Substitutions in a nanobody designed against an Azospirillum ABM domain protein

The starting design was a 120-residue nanobody that sat across a strand and the neighbouring helices of its target, an ABM domain-containing protein from an unclassified Azospirillum. Both its structure and those of its variants were computed, and every gain or loss described here reflects a prediction, not a measured affinity.

Target sequence: MTIPDIVITATIEAVPGKDAELAQALDTLCAATRREPGCRTFRAMRVRGQPGRFVLWEHFADQEAFDAHLRMEHTRAYFALGLARETTPLRHEPLVA

Starting nanobody: QVQLQESGGGLVQAGGSLRLSCAASGSDSIFLAMGWYRQAPGKEREQVAGINILGDTVYADSVKGRFTISRDNDTVYLQMNSLKPEDTAVYYCAASRRFNPGDIAKSGYWGQGTQVTVSS

Here is the predicted structure of the unmutated complex.
């Protein structure tokens, strides 16, 4: 029996006027997070035509890997910047054939 | 649609303890912050405690040392010890997509409330 993967997409809205800074912070966060042993995917994208709005695709091997990510200094540093006004993460289940 | 359901309220004698819990269900959303507010008759709703997804907490001065907030995924708990009659209120669970645990009320989702009554 395998522990289910943690798959998340998050919509992130920048604080007004902080679009460029948020993009840069997300790039930094993604680079650091990809080095985590339990991270499978961590990728940020701009929403076309909607300045200040981003989507983050996250995939961790299991709950323990996700919990470890939340304890990382790079994760805390990202949140400390205060560049996102709201973040709407949604958990997903892999499709089963 | 997100739903917050509180439990654990009731009547207790001064000096006693209660543990409130609140589970978020529906939509499979993850909340960046969750917390507890209370409203006594004739008073404005006030924040009791908040906790963010990283575990940072805030407490009202009136409950520091007696109440402890904790979180397990989308379930938030409030351990209330050394209860006083002035703690009597309707307690509301709240959740937010904002990270700062002090900002939950600004755009929060709310439960229906659970009554806590502390008799002297």
């Amino acid at each position: 029996m395998t522990i289910p993967d943690i798959v998340i997409t998050a919509t992130i809205e920048a604080v007004p006027g902080k679009d460029a800074e948020l993009a840069q912070a997300l790039d930094t966060l993604c680079a650091a997070t990809r080095r985590e042993p339990g991270c499978r995917t961590f990728r940020a994208m701009r929403v076309r035509g909607q300045p200040g709005r981003f989507v983050l695709w996250e995939h961790f091997a299991d709950q323990e890997a996700f919990d470890a990510h939340l304890r990382m200094e790079h994760t805390r540093a990202y949140f400390a910047l205060g560049l996102a006004r709201e973040t709407t993460p949604l958990r997903h289940e892999p499709l089963v054939a | 649609q997100v739903q917050l359901q509180e439990s654990g309220g009731g009547l207790v004698q001064a000096g006693g303890s209660l543990r409130l819990s609140c589970a978020a269900s529906g939509s499979d959303s993850i909340f960046l912050a969750m917390g507890w507010y209370r409203q006594a008759p004739g008073k404005e709703r006030e924040q009791v405690a908040g906790i963010n997804i990283l575990g940072d907490t805030v407490y009202a001065d009136s409950v520091k040392g007696r109440f402890t907030i904790s979180r397990d995924n989308d379930t938030v708990y409030l351990q209330m010890n050394s209860l006083k009659p002035e703690d009597t209120a309707v307690y509301y669970c709240a959740a937010s997509r904002r990270f700062n645990p002090g900002d939950i009320a600004k755009s929060g989702y709310w439960g229906q409330g659970t009554q806590v009554t502390v008799s002297s």

Residues are numbered sequentially along each chain, without an antibody numbering scheme. The nanobody's CDR1 ran along the target's strand. Asp28 and Ile30 made backbone hydrogen bonds with target Arg91 and Pro89 respectively, Ile30 also packed against Ile8 and Pro89, and Leu32 rested on Thr87 and Pro89. CDR2 faced the helices, with Ile53 on target Leu70, Leu54 against Leu70, Arg76 and Phe79, and Asp56 in a salt bridge with Arg76. Framework Asn73 hydrogen-bonded to target Gln63.

In CDR3, Arg97 made a backbone hydrogen bond with target Thr87 and leaned on Thr88. Arg98 formed a salt bridge with target Glu86 while lying near the like-charged Arg85, and Phe99 packed against target Phe79. Each step below made substitutions in the nanobody and was compared with the running best, initially this design.

With Asp28Tyr/Ser29Trp/Asp56Tyr, predicted affinity decreased. Tyr28 kept the backbone bond to target Arg91, and Trp29 packed against Leu90, which the serine had only grazed. In CDR2, however, Tyr56 hardly reached target Arg76, the aspartate's former partner. The added packing may not have made up for the lost salt bridge.

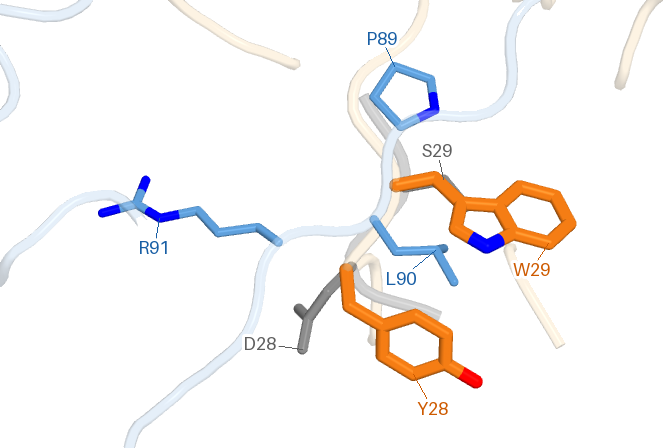
Asp28Tyr and Ser29Trp beside target Pro89, Leu90 and Arg91, with old side chains in gray, new ones in orange and target residues in blue. The close-ups each come from a single predicted structure, whose polar contacts are dashed; the description keeps to bonds found in a majority of the models.

Leu32Pro/Phe99Ile lowered computed binding. Pro32 still lay on target Thr87 and Pro89, and Ile99 still met Phe79, but the nanobody's Leu54 lost its packing against Arg76. A smaller side chain at 99 may have supported the helical contacts less well, although proline could also have strained CDR1.

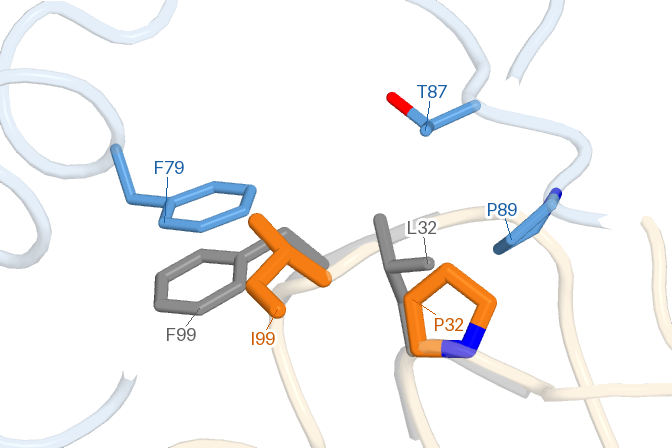
Leu32Pro and Phe99Ile with target Phe79, Thr87 and Pro89.

Leu32Asn/Arg97Tyr was expected to hurt badly, and the nanobody adopted a different pose. The polar Asn32 left target Thr87 and Pro89 and only brushed Ala84. Tyr97 packed on Pro89, giving up the arginine's backbone bond to Thr87 and its contact with Thr88. Removing these attachments to the strand together probably let the nanobody shift.

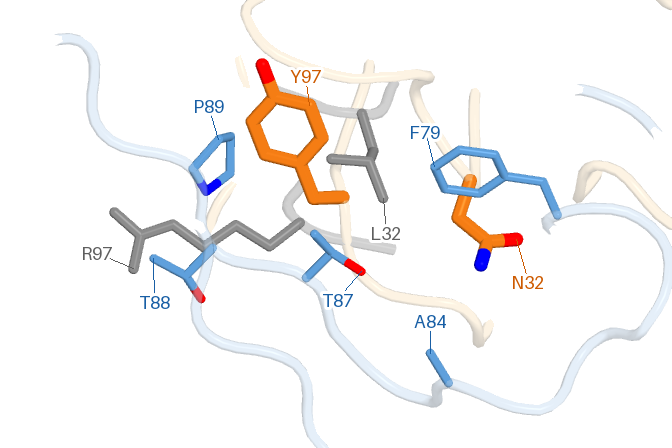
Arg97Tyr and Leu32Asn with target Phe79, Ala84, Thr87, Thr88 and Pro89.

Predicted affinity fell sharply with Leu32Val/Arg98Lys, and the model could not place the nanobody reliably. Valine shortened the side chain that had covered target Thr87 and Pro89. Lysine kept the charge facing Glu86 but lacked arginine's broad, hydrogen-bonding guanidinium group. This step alone could not show which change mattered.

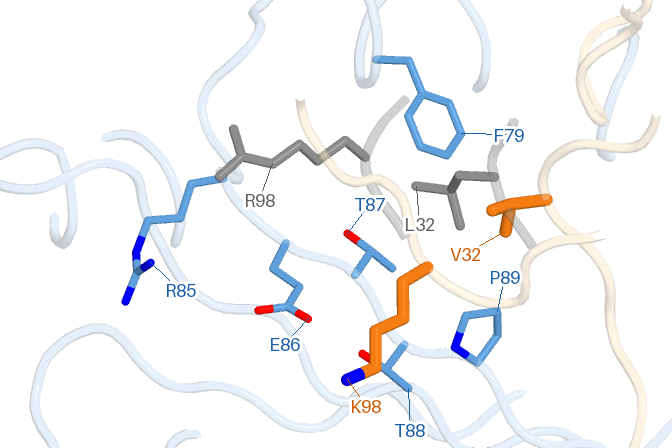
Leu32Val and Arg98Lys near target Phe79, Arg85, Glu86, Thr87 and Pro89.

Ile53Leu/Leu54Glu brought a large drop in computed binding and left the pose uncertain. Both original CDR2 residues had packed on target Leu70, with Leu54 also reaching Arg76 and Phe79. Glutamate might in principle pair with Arg76, but placing its charge against leucine and phenylalanine was probably costly.

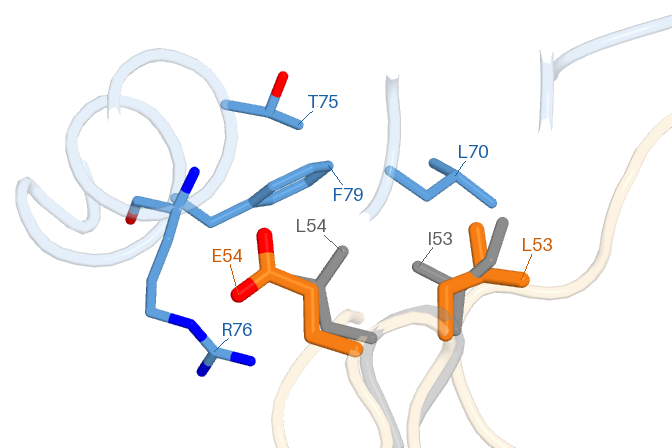
Leu54Glu and Ile53Leu, laid onto the earlier design's pose, with target Leu70, Thr75, Arg76 and Phe79.

For Ser27Glu/Ser29Gly/Leu54Tyr, predicted affinity decreased steeply, with no dependable pose. Ser27 had made no lasting contact, and Ser29 had only skimmed target Pro89 and Leu90. The substitution most directly in the interface was therefore at 54, where a tyrosine ring may have been too bulky for the space among target Leu70, Arg76 and Phe79.

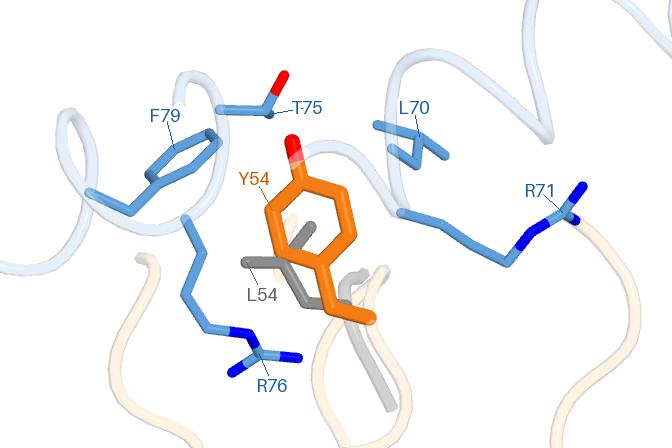
Leu54Tyr, laid onto the earlier design's pose, among target Leu70, Arg71, Thr75, Arg76 and Phe79.

Ser27Gly/Asp56Ser/Phe99Arg sent computed binding far down, and no arrangement of the complex was convincing. Ser27 had no regular partner, but serine at 56 removed the charge that paired with target Arg76. Arginine at 99 replaced the aromatic partner of target Phe79 with a charged one. Either loss could have loosened the hold on the helices.

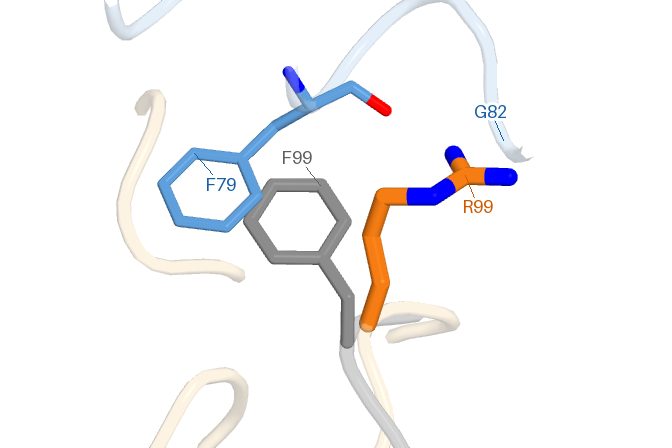
Phe99Arg near target Phe79 and Gly82.

Ser29Pro/Leu54Phe was expected to hurt severely and gave no trustworthy pose. Phenylalanine kept position 54 hydrophobic, but its rigid ring may not have fitted where leucine had met target Leu70, Arg76 and Phe79. Proline at the lightly contacting position 29 could also have distorted the CDR1 backbone along the strand.

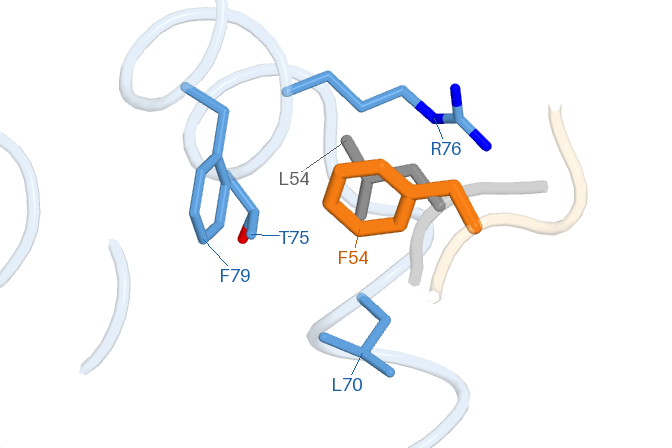
Leu54Phe with target Leu70, Thr75, Arg76 and Phe79.

Arg98Lys/Ser107Asn greatly decreased predicted affinity, again leaving the nanobody's position unresolved. Both CDR3 positions faced target Glu86, Arg98 through its salt bridge and Ser107 only glancingly. This second loss involving lysine suggested that positive charge alone was not enough at 98, though Asn107 may have contributed.

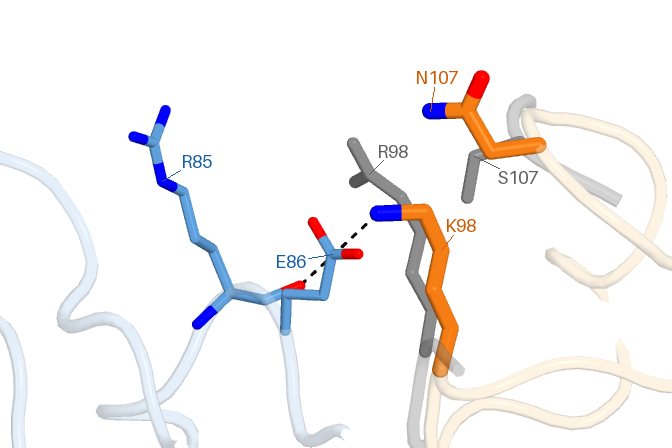
Arg98Lys and Ser107Asn beside target Arg85 and Glu86.

Computed binding went down heavily with Ser29Gly/Leu54Phe, which also lacked a reliable pose. Position 29, at the edge of target Pro89 and Leu90, was now flexible where proline had made it rigid, yet the result was similar. That pointed toward the shared Phe54 fitting poorly against the target's helices, without isolating it.

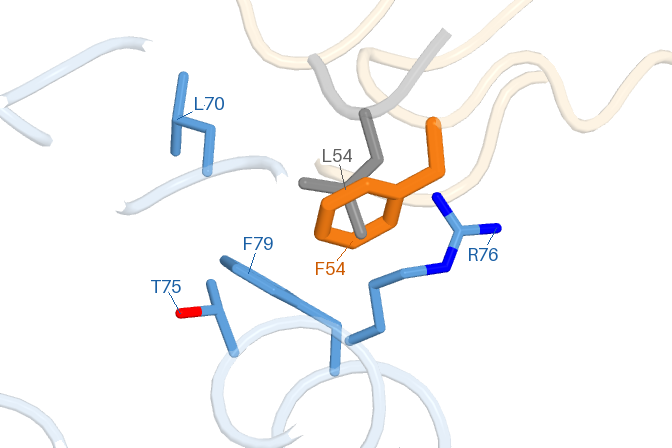
Leu54Phe against target Leu70, Thr75, Arg76 and Phe79.

With Asp28Ala/Arg97Lys/Gly102Ala, predicted affinity increased, and this variant became the running best. Ala28 preserved the bond to target Arg91, which used only backbone atoms. Lys97 kept the backbone bond to Thr87 and packed against Glu86, whereas arginine had leaned on Thr88. Bringing a positive side chain to that glutamate plausibly helped. Ala102, like the glycine, made no steady contact, and the gain could not be assigned to any single substitution.

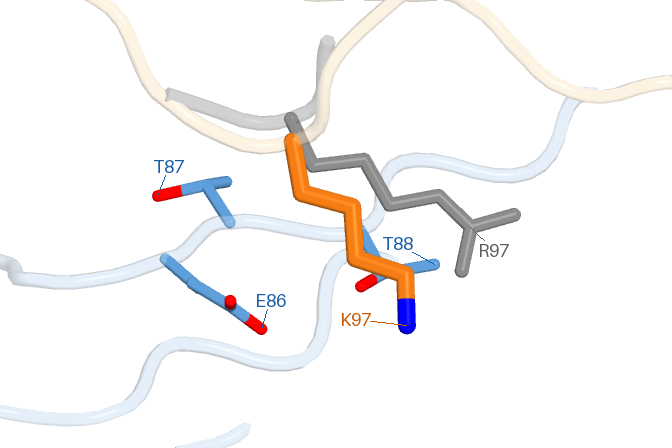
Arg97Lys beside target Glu86, Thr87 and Thr88.

On this new background, Ala28Asp/Phe99Leu was expected to hurt greatly. The restored Asp28 kept the backbone bond to target Arg91, Leu99 still packed on Phe79, and the nanobody's Lys97 even gained contact with Thr88. These contacts did not explain so large a loss, though leucine may have been a poorer partner for Phe79 than an aromatic ring.

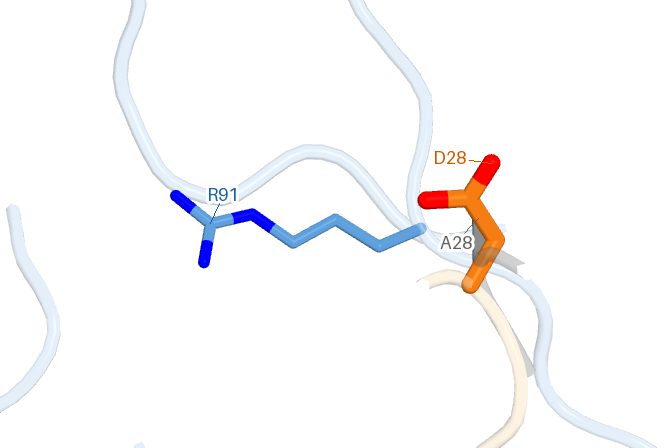
Ala28Asp next to target Arg91.

Ser29Asp/Arg98Lys/Phe99Leu produced a steep decrease in predicted affinity. Asp29 remained marginal to target Pro89 and Leu90, and Leu99 stayed on Phe79, but Lys98 lost the salt bridge to Glu86 and merely brushed Arg85. The nanobody's Ile30 and Lys97 also lost their backbone bonds to Pro89 and Thr87, and Lys97 came away from Glu86. This suggested that Arg98 had helped hold the nanobody against the strand.

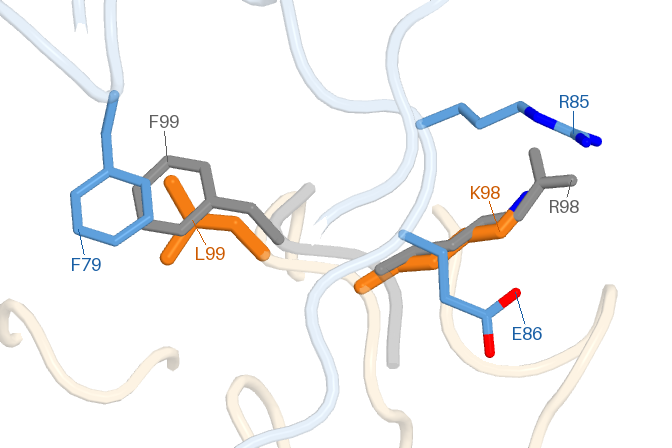
Arg98Lys and Phe99Leu with target Phe79, Arg85 and Glu86.

Computed binding went up with Leu32Val/Pro101Leu, and both substitutions were carried forward into the running best. Val32 retained the packing on target Thr87 and Pro89, while the nanobody's Ile53 gained contact with Phe79. Neither proline nor leucine at 101 touched the target consistently. The shorter valine may have allowed closer seating, or Leu101 may have reshaped CDR3. Valine's acceptance here cast further suspicion on Lys98 in their earlier pairing.

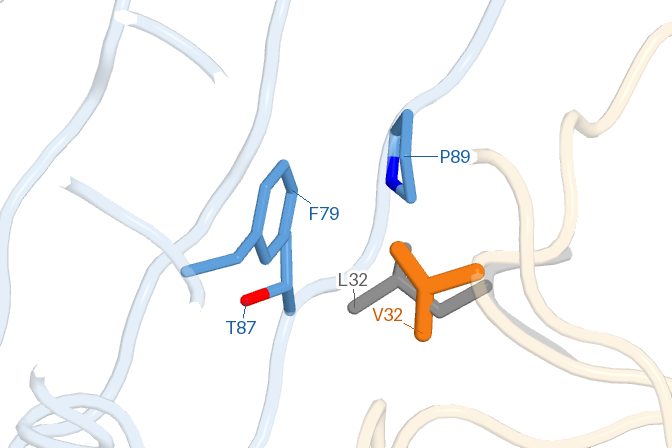
Leu32Val with target Phe79, Thr87 and Pro89.

Leu54Tyr/Ser107Arg was expected to hurt substantially, and no credible pose emerged. Tyrosine again put a ring where leucine had fitted among target Leu70, Arg76 and Phe79. In the running best, Ser107 hydrogen-bonded to target Glu86, and a long arginine may have crowded the nanobody's Lys97 and Arg98 around that same residue.

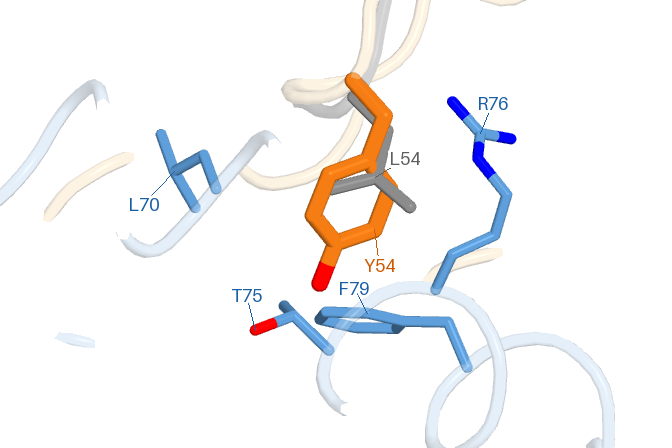
Leu54Tyr, laid onto the earlier design's pose, with target Leu70, Thr75, Arg76 and Phe79.

Predicted affinity decreased with Val32Ile/Asp103Leu. Ile32 packed on target Thr87 and Pro89 as valine had, and position 103 had no steady contact before or after. The nanobody's Ser107, however, lost its hydrogen bond to Glu86. Either the extra bulk at 32 or a change within CDR3 could have disturbed it.

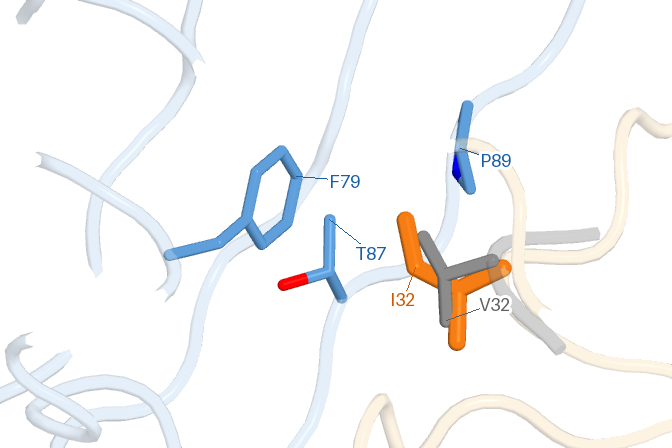
Val32Ile with target Phe79, Thr87 and Pro89.

Phe99Ile/Lys106Leu also lowered computed binding. Ile99 still reached target Phe79, and position 106 remained without a regular partner. Elsewhere in the nanobody, Ile53 lost Phe79, Leu54 lost Arg76 and Ser107 lost its bond to Glu86. The Leu54 contact had also vanished with Ile99 earlier, suggesting that the phenylalanine ring helped organize the surrounding packing.

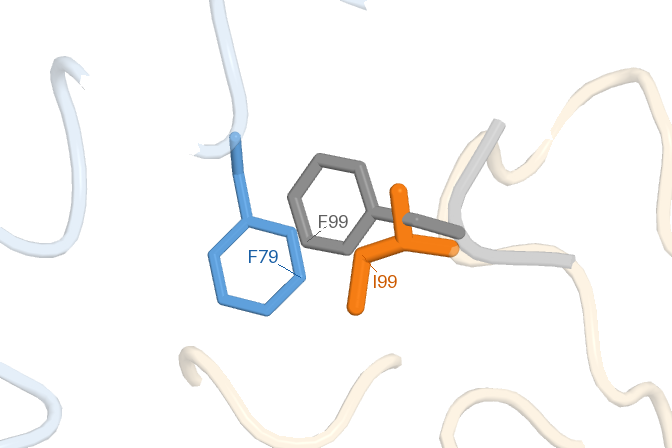
Phe99Ile against target Phe79.

Ile30Tyr/Leu54Phe/Phe99Ile caused a large decrease in predicted affinity and left the pose undetermined. Tyr30 put a bulky ring where isoleucine had nestled against target Ile8 and Pro89, while the other substitutions altered side chains that had packed on Phe79. The strand and helical contacts were probably disrupted together.

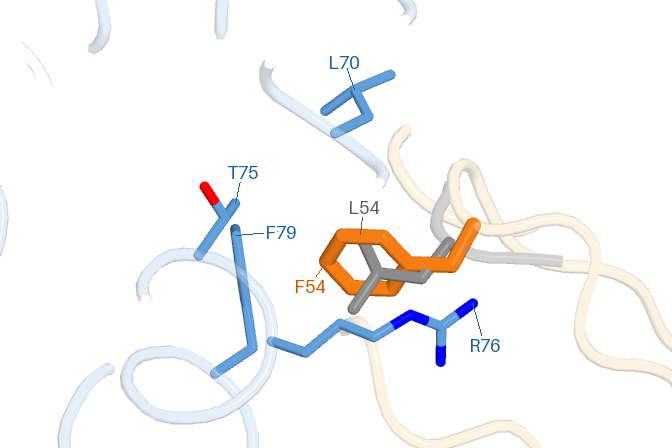
Leu54Phe near target Leu70, Thr75, Arg76 and Phe79.

The best design overall carried Asp28Ala/Leu32Val/Arg97Lys/Pro101Leu/Gly102Ala. Its predicted affinity was higher than that of the start, and its interface was modelled with confidence. In that model, Lys97 joined Arg98 in forming a salt bridge with target Glu86.

Final nanobody: QVQLQESGGGLVQAGGSLRLSCAASGSASIFVAMGWYRQAPGKEREQVAGINILGDTVYADSVKGRFTISRDNDTVYLQMNSLKPEDTAVYYCAASKRFNLADIAKSGYWGQGTQVTVSS

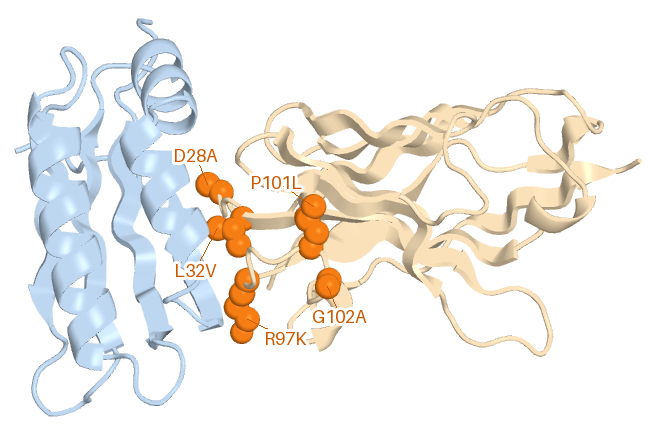
The whole final complex, with the target in pale blue, the nanobody in pale orange and side chains that differ from the start as orange spheres.

Along the target's strand, the predictions favored backbone hydrogen bonds from nanobody positions 28, 30 and 97 to Arg91, Pro89 and Thr87. Alanine sufficed at 28, with compact hydrophobic side chains, Ile30 and Val32, covering target Ile8, Thr87 and Pro89. Target Glu86 was best met by Lys97, Arg98 and a small hydrogen-bonding Ser107. On the helices, the predictions favored aliphatic Ile53 and Leu54 against target Leu70 and Phe79, an acidic Asp56 for Arg76, and an aromatic Phe99 on Phe79.

The predictions argued against a ring or negative charge at nanobody position 54, lysine at 98, an aliphatic or charged residue at 99, and removal of the charge at 56. Every variant with such a change had lower computed binding, although each also carried other substitutions, so these preferences remained inferences.